The nanobody in this run covered a mixed surface on a DUF3805 domain-containing protein from Flavobacterium, where strands and loops present aromatic and aliphatic side chains among many acidic ones. All structures and binding outcomes here were computed, and none was measured.

Target sequence: MEIEIVKDNLKKNWNINPYEFWIPLLGEPTENTIYFDSENFENEFGYEKLNRILLEVIIGEIYSFNEAREENVYSQISIREYASLGIFFTNENADWVIYQTHEETIAFAGEKIIAKIKLEWKNWKEKANPWEV

Starting nanobody: EVQLVESGGGLVQPGGSLRLSCVGSGRNFDGYSVGWYRQAPGQEPEFLARITSRGRTFYADSVKGRFTISRDLAKSTVYLQMDYLKPEDTAVYYCNARSYRLFDEAWGQGTQVTVSS

In silico complex, binder last:
Amino acid sequence: MEIEIVKDNLKKNWNINPYEFWIPLLGEPTENTIYFDSENFENEFGYEKLNRILLEVIIGEIYSFNEAREENVYSQISIREYASLGIFFTNENADWVIYQTHEETIAFAGEKIIAKIKLEWKNWKEKANPWEV
Amino acid sequence: EVQLVESGGGLVQPGGSLRLSCVGSGRNFDGYSVGWYRQAPGQEPEFLARITSRGRTFYADSVKGRFTISRDLAKSTVYLQMDYLKPEDTAVYYCNARSYRLFDEAWGQGTQVTVSS
Repeated sequence: MEIEIVKDNLKKNWNINPYEFWIPLLGEPTENTIYFDSENFENEFGYEKLNRILLEVIIGEIYSFNEAREENVYSQISIREYASLGIFFTNENADWVIYQTHEETIAFAGEKIIAKIKLEWKNWKEKANPWEV
Repeated sequence: EVQLVESGGGLVQPGGSLRLSCVGSGRNFDGYSVGWYRQAPGQEPEFLARITSRGRTFYADSVKGRFTISRDLAKSTVYLQMDYLKPEDTAVYYCNARSYRLFDEAWGQGTQVTVSS
């Protein structure tokens, strides 16, 4: 029941089905969603900073969903540099989302996380949403 | 864009083996991650395995130890080796290709695998 509520909120807030392909933006970053090339993110910002931001911003349980339909709940996470499968992380209300897409992209939804990334990454604007469709 | 053709399905006895092939055509196929799914009649598609463009692999728990995914970039082909097959492995098997850089996803038409005495 709790997991189904989370999935409903992902759909409601972000039009996400967590077992499907999701591309939040084509074009300029917004206050609500942004994505980066995974290699640029790793080399210029890094997962150590990301995980510190998560500890500062995230309250409560964290849920994950991957394309193999594996569902997990955590009190705390440490996001790895790369995922072999696309994986979503969120909270019960789906106030924020992190989506790792193998070794290609990392995407974010939610003003608080995005604001922290922008604050701590001087060149974020040059790196955000790097690919046109 | 990318087009996928599965082959290698067929009838096999329990305990036997099959190797499925997914041949990709089109530019940039080497940059796609490729996965295998299966679907039995009346059921939802089931994820089995995926291999990324850089060769990283992931397997569903239901097939770990029995199925192996591999990739031959020179032949634009991804393989699914299936060993110790059981009747419950009977399904249509589909390959799937995704590229987040190209915002593209493709499915093959499927190949039937039947495990029966």

Residues are numbered sequentially along each chain, without an antibody numbering scheme. At the start, the binder's CDR3 lay against target F21, I23, L26 and W131, its CDR2 met target E67 and H102, and its framework touched target A68 and L85. Each mutant was made from the baseline, meaning the best design up to that point.

## Mutant 1: R54K, Y100F, F103A

With R54K, Y100F and F103A, predicted affinity was higher than the starting design's. In CDR2, binder position 54 switched its salt bridge from target E39 to E104. In CDR3, F100 added packing against target P24, Y35, Y99 and W131, while the small A103 traded target I23, L26 and V133 for W131. Binder R101 also gained backbone hydrogen bonds to the target. The loop seems to have settled more snugly, though no single mutation can be credited. This became the baseline.

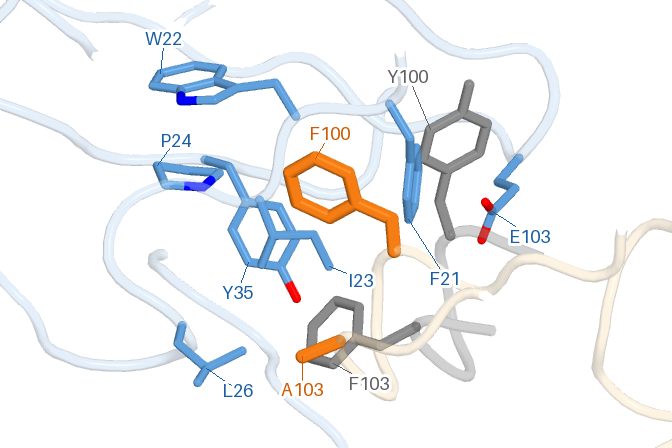
Y100F and F103A near target F21, I23, P24 and Y35, with old side chains gray, new ones orange and target residues blue. Dashes in these pictures mark polar contacts in a single prediction; the text counts only contacts that most of the models share.

## Mutant 2: G31K, D104S

The G31K, D104S mutant behaved as an improved binder in the predictions. Binder G31 in CDR1 had made no lasting contact, whereas lysine formed a salt bridge with target E132. Binder position 104 only grazed target F21 and I23 either way. Adding a positive charge and removing a negative one plausibly suited this acidic surface, and both mutations were carried forward.

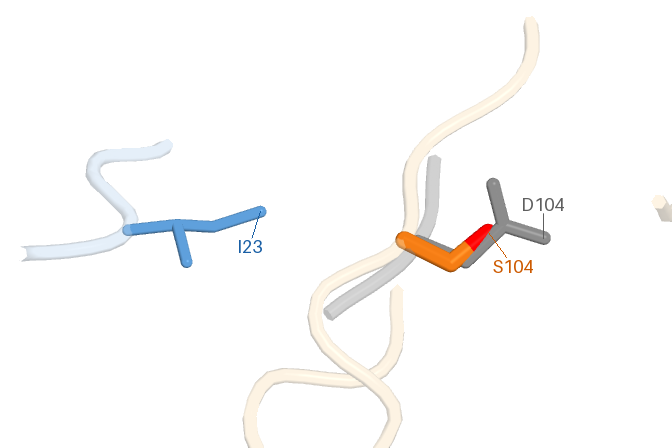
D104S beside target I23.

## Mutant 3: K54Y, F100Y

As a result of K54Y and F100Y, predicted affinity was neither gained nor lost. Binder Y54 gave up the salt bridge to target E104, while Y100 kept the phenylalanine's contacts and added target T101. That bridge may be dispensable, or its loss may have been offset. The baseline stayed.

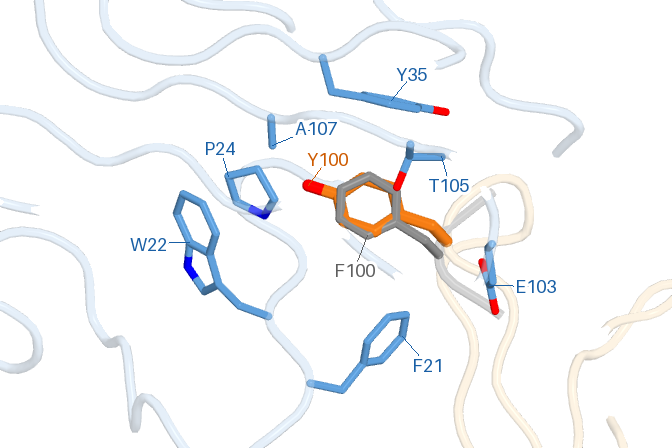
F100Y among target F21, P24, Y35 and T105.

## Mutant 4: F100L, S104L

For F100L with S104L, computed affinity was similar to the baseline's. Binder L100 still packed against target F21, P24, Y35 and W131 but lost Y99 and T105, and L104 remained at the fringe. A sizeable aliphatic side chain could apparently stand in for the ring. Neither mutation was kept.

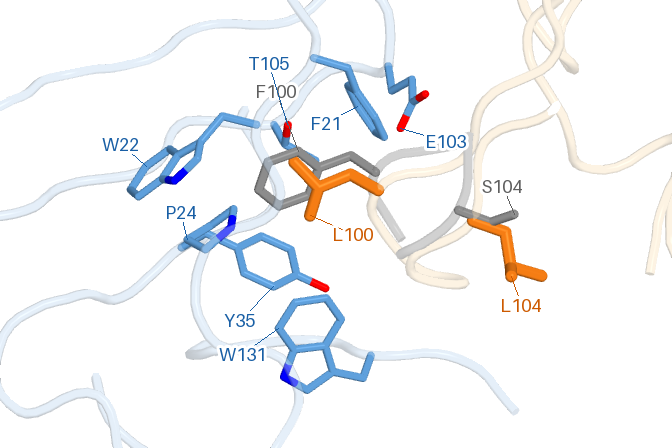
F100L and S104L near target F21, P24, Y35 and W131.

## Mutant 5: F100M, R101Y

The F100M, R101Y mutant was modelled as equivalent to the baseline, which remained in place. Binder M100 covered much of the same hydrophobic patch. Binder Y101 replaced arginine's salt bridge to target D37 with a hydrogen bond and packed against target Y35, T105, P130 and E132. A large polar side chain may therefore serve there without a charge.

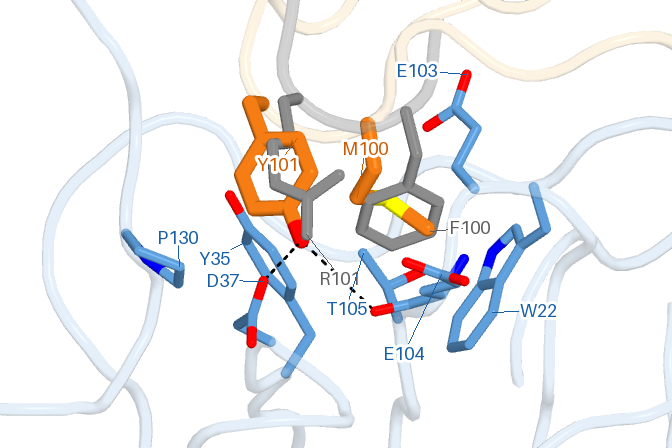
F100M and R101Y near target Y35, D37, T105 and P130.

## Mutant 6: S99W, S104G

S99W and S104G brought a large loss of predicted affinity. Both CDR3 serines had only brushed the target, near F21, and the mutant could not be placed reliably. Tryptophan may have crowded the loop, or glycine loosened it, but no contacts are available to tell. Both were discarded.

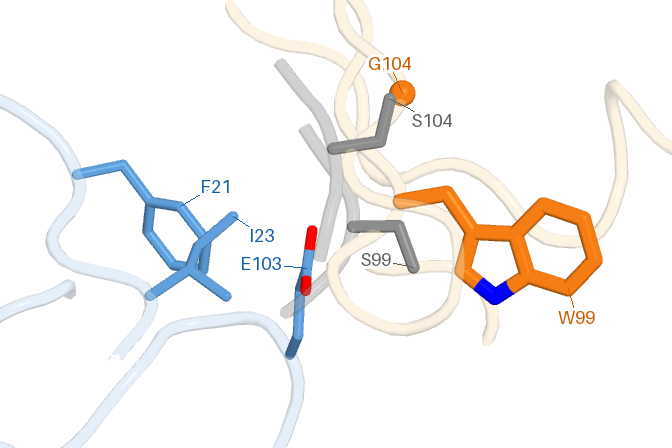
S99W and S104G near target F21, I23 and E103.

## Mutant 7: K54D, R56Y

With K54D and R56Y, predicted affinity was far lower, and the baseline stayed. Both basic CDR2 residues had formed salt bridges with target E104. Now Y56 made no lasting contact, and D54 put a negative charge beside that glutamate. Mutant 3 had tolerated losing one bridge, so losing both, adding repulsion, or the two together probably did the damage.

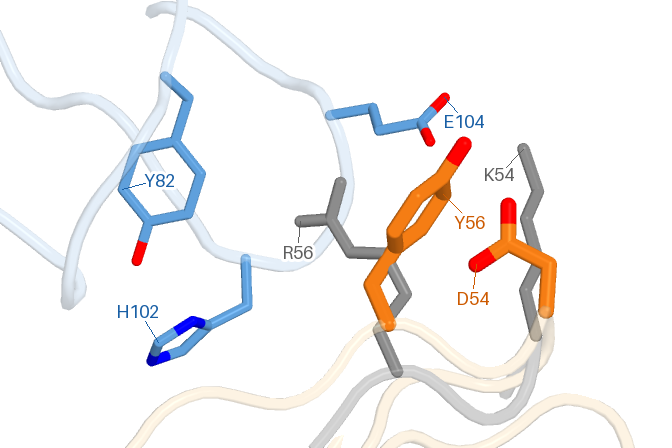
K54D and R56Y near target Y82, H102 and E104.

## Mutant 8: T52N, R101T, A103Y

The T52N, R101T, A103Y mutant behaved as a severely compromised binder in the model and was dropped. Binder N52 gained hydrogen bonds to target H102 and E104, and Y103 added one to the backbone of target L25. But the short T101 only skimmed target E132, giving up arginine's salt bridge to D37 and its hydrogen bonds. That lost network is the likeliest cause, although it was not tested alone.

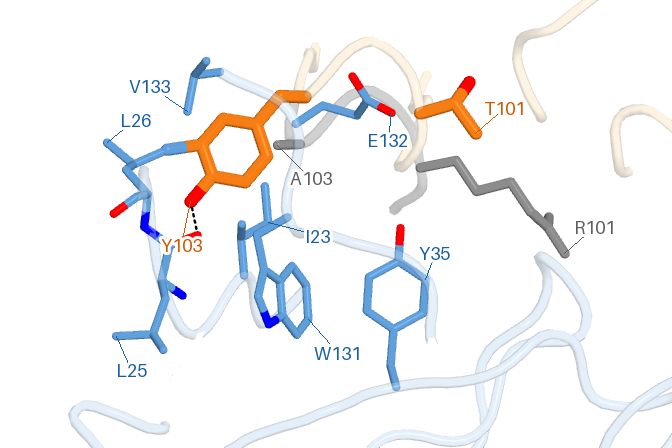
R101T and A103Y near target L25, L26, W131 and E132.

## Mutant 9: T52S, R98V

As a result of T52S and R98V, predicted affinity rose. Binder S52 touched target H102 more lightly than threonine had, and V98 kept the packing on target F21 while losing a salt bridge to E67. Nearby, binder S33 and S53 gained contacts with target E103, and binder R50 with F21. The smaller side chains may have let their neighbours approach, while R50 still paired with target E67. This became the baseline.

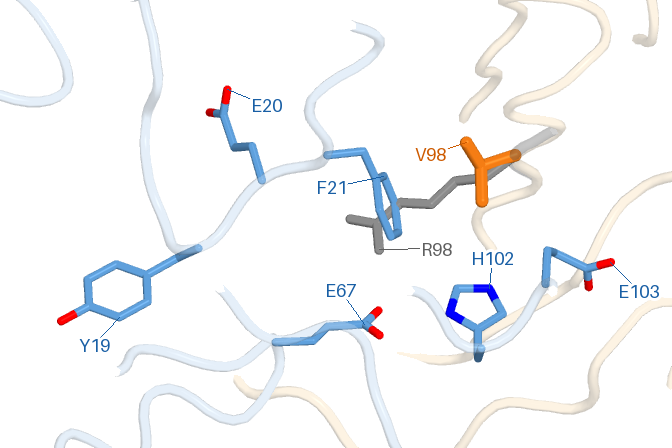
R98V near target F21, E67, H102 and E103.

## Mutant 10: F29Y, D30S

For F29Y with D30S, expected affinity was similar to the baseline's. Neither CDR1 position held a steady contact with the target before or after, which fits the unchanged outcome. The mutations were not kept.

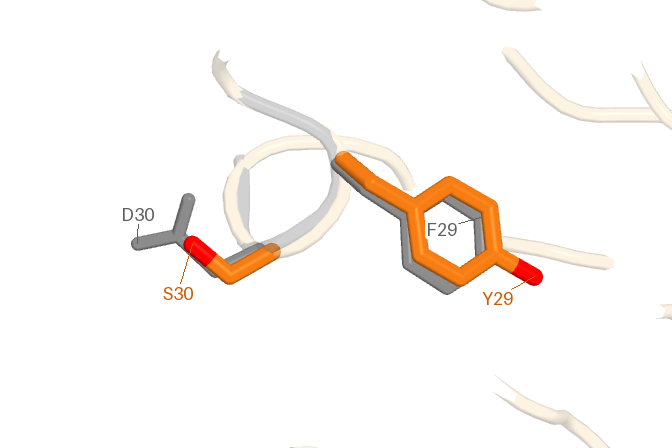
F29Y and D30S, with no target residue close enough to be drawn.

## Mutant 11: V98R, R101K

The V98R, R101K mutant was predicted to be a much weaker binder and was set aside. Binder R98 regained its salt bridge to target E67, but binder S33 lost its hold on target H102. Binder K101 kept the bridge to target D37 yet lost the hydrogen bonds to the backbone of E103 and E104. Lysine preserves the charge but lacks arginine's broad hydrogen-bonding head, which may have compounded the reversal at position 98.

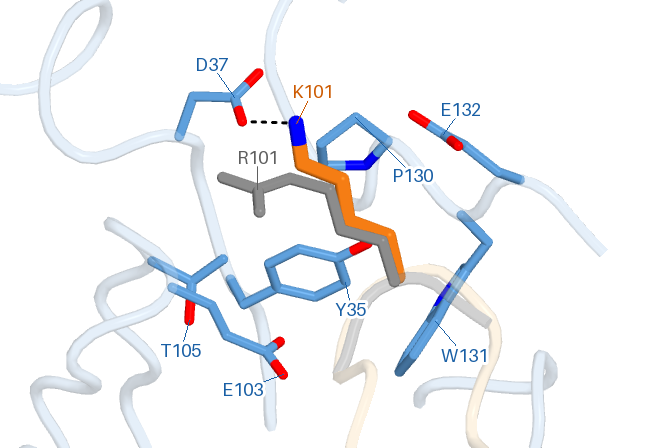
R101K near target D37, E103, T105 and E132.

## Mutant 12: S52T, S53E, L102I

S52T, S53E and L102I together cost a great deal of predicted affinity. Binder T52 packed against target H102 again, but E53 replaced serine's hydrogen bonds to target E103 with a clash of like charges. In CDR3, I102 lost leucine's contact with target V133 and scarcely reached E132. Repulsion and poorer packing could both have contributed, and none of the mutations was kept.

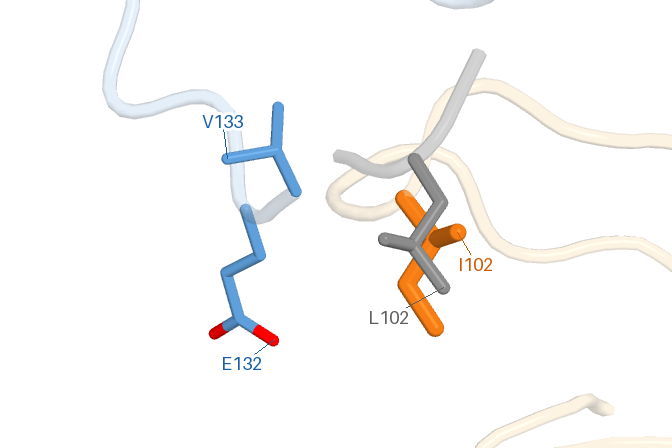
L102I beside target E132 and V133.

## Mutant 13: R50Y, E105V

With R50Y and E105V, computed affinity was far below the baseline's, so both were dropped. Binder Y50 stayed against target H102 and hydrogen-bonded to the backbone of S84, but lost the packing on F21 and the salt bridge to E67. Binder V105 added target I23 to its contact with F21. Leaving target E67 without a positive partner may have mattered, though mutants 3 to 5 had tolerated losing that bridge on an earlier baseline.

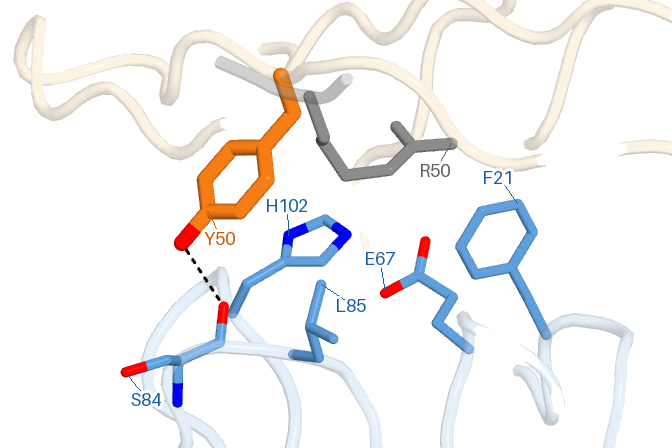
R50Y among target F21, E67, S84 and H102.

## Mutant 14: S33K, V98I

The S33K, V98I mutant was modelled as a badly compromised binder and was discarded. Binder S33 had nestled against target H102 and E103, and V98 against target F21. The mutant had no dependable bound structure, so crowding by the larger side chains is only a guess.

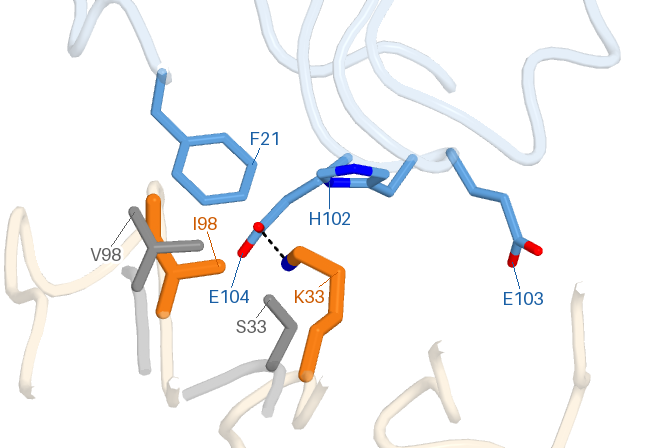
S33K and V98I near target F21, H102 and E103.

## Mutant 15: S52R, F100W

As a result of S52R and F100W, predicted affinity fell sharply, and the baseline stayed. Binder S52 had sat lightly by target H102 and E103, while F100 lay against target F21, Y99 and residues 101 to 103. No convincing complex emerged. Either replacement could have been too bulky.

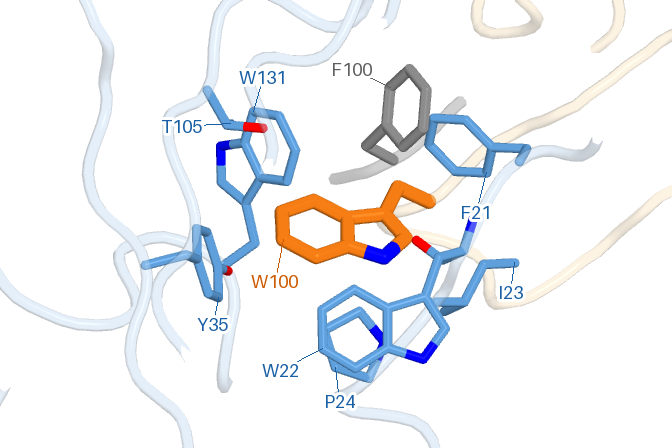
F100W near target F21, P24, Y35 and W131.

## Mutant 16: V98R, R101K, E105Y

For V98R, R101K and E105Y, predicted affinity was far lower. Binder R98 bridged to target E67, and K101 lost arginine's hydrogen bonds to the target backbone, as in mutant 11. Binder Y105 packed against target L26 instead of F21 without rescuing the pair. The baseline was unchanged.

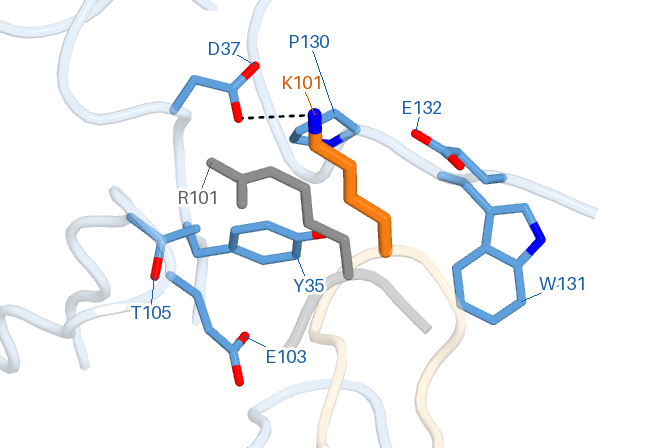
R101K near target Y35, D37, E103 and E132.

## Mutant 17: S33K, F100A

The S33K, F100A mutant behaved as a far poorer binder in the predictions and was dropped. No trustworthy binding position was found. Alanine removed the ring that had rested on target F21 and Y99, but S33K was also present in mutant 14, so the loss cannot be pinned on binder position 100.

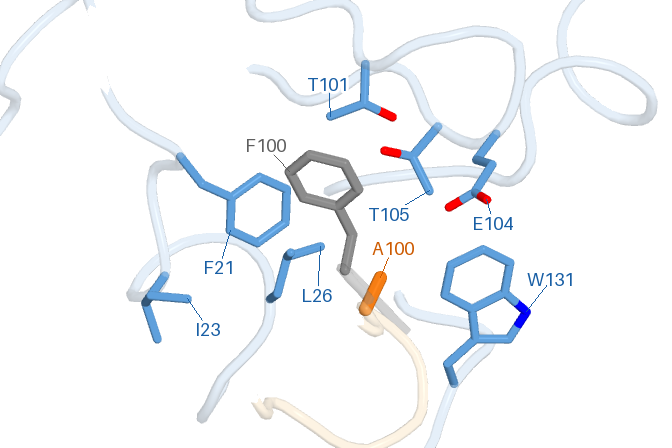
F100A near target F21, T101, T105 and W131.

## Mutant 18: D30S, V98R, R101K

D30S, V98R and R101K led to a large drop in predicted affinity and were not kept. Binder S30 stayed off the target, and R98 again paired with target E67. Binder K101 retained target D37, T105 and E132 but missed the backbone of E103 and E104. The mutations at 98 and 101 always came together, so their shares of the loss remain unknown.

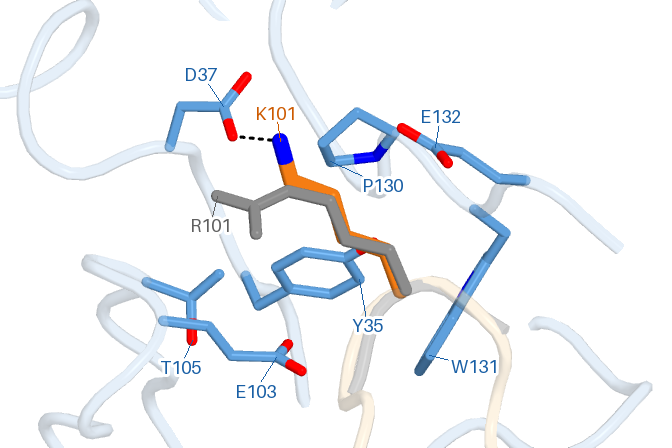
R101K near target D37, T105, W131 and E132.

## What this target wants from a binder

The best design was mutant 9, carrying G31K, T52S, R54K, R98V, Y100F, F103A and D104S. Its interface was modelled with confidence, and its predicted binding was far better than the starting nanobody's.

Final nanobody: EVQLVESGGGLVQPGGSLRLSCVGSGRNFDKYSVGWYRQAPGQEPEFLARISSKGRTFYADSVKGRFTISRDLAKSTVYLQMDYLKPEDTAVYYCNAVSFRLASEAWGQGTQVTVSS

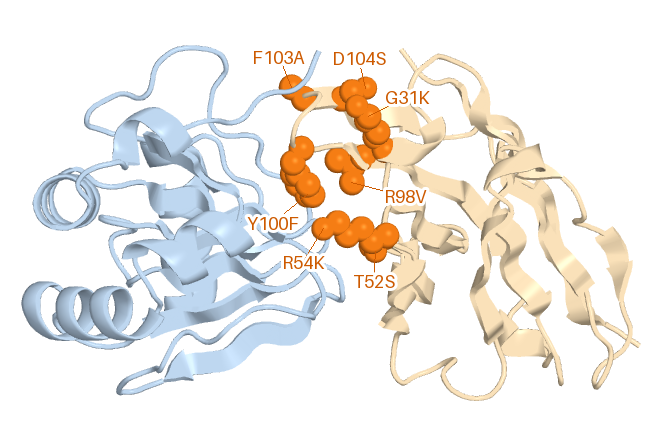
The final complex, with the target pale blue, the binder pale orange and side chains that differ from the start as orange spheres.

The predictions favor positive charges facing the target's acids: binder K31 at E132, R50 at E67, K54 and R56 at E104, and R101 at D37. Binder position 101 seems to need a long side chain that offers hydrogen bonds or packing as well. Arginine served best alongside the other retained mutations, tyrosine was tolerated, and every mutant with lysine or threonine fared much worse.

They also favor a hydrophobic residue at binder position 100, against target F21, with phenylalanine retained and tyrosine, leucine and methionine tolerated. Binder L102 and A103 extended the packing to target V133, L26 and W131, while F47 and F58 covered target L85. Around target H102, E103 and F21, compact residues were preferred: serine at binder positions 33, 52 and 53, and valine at 98.

Although the mutations were never tested singly, the predictions argue against acids at binder positions 53 and 54, bulky residues at 33, 52 and 99, and adding a salt bridge at the expense of the fit around it.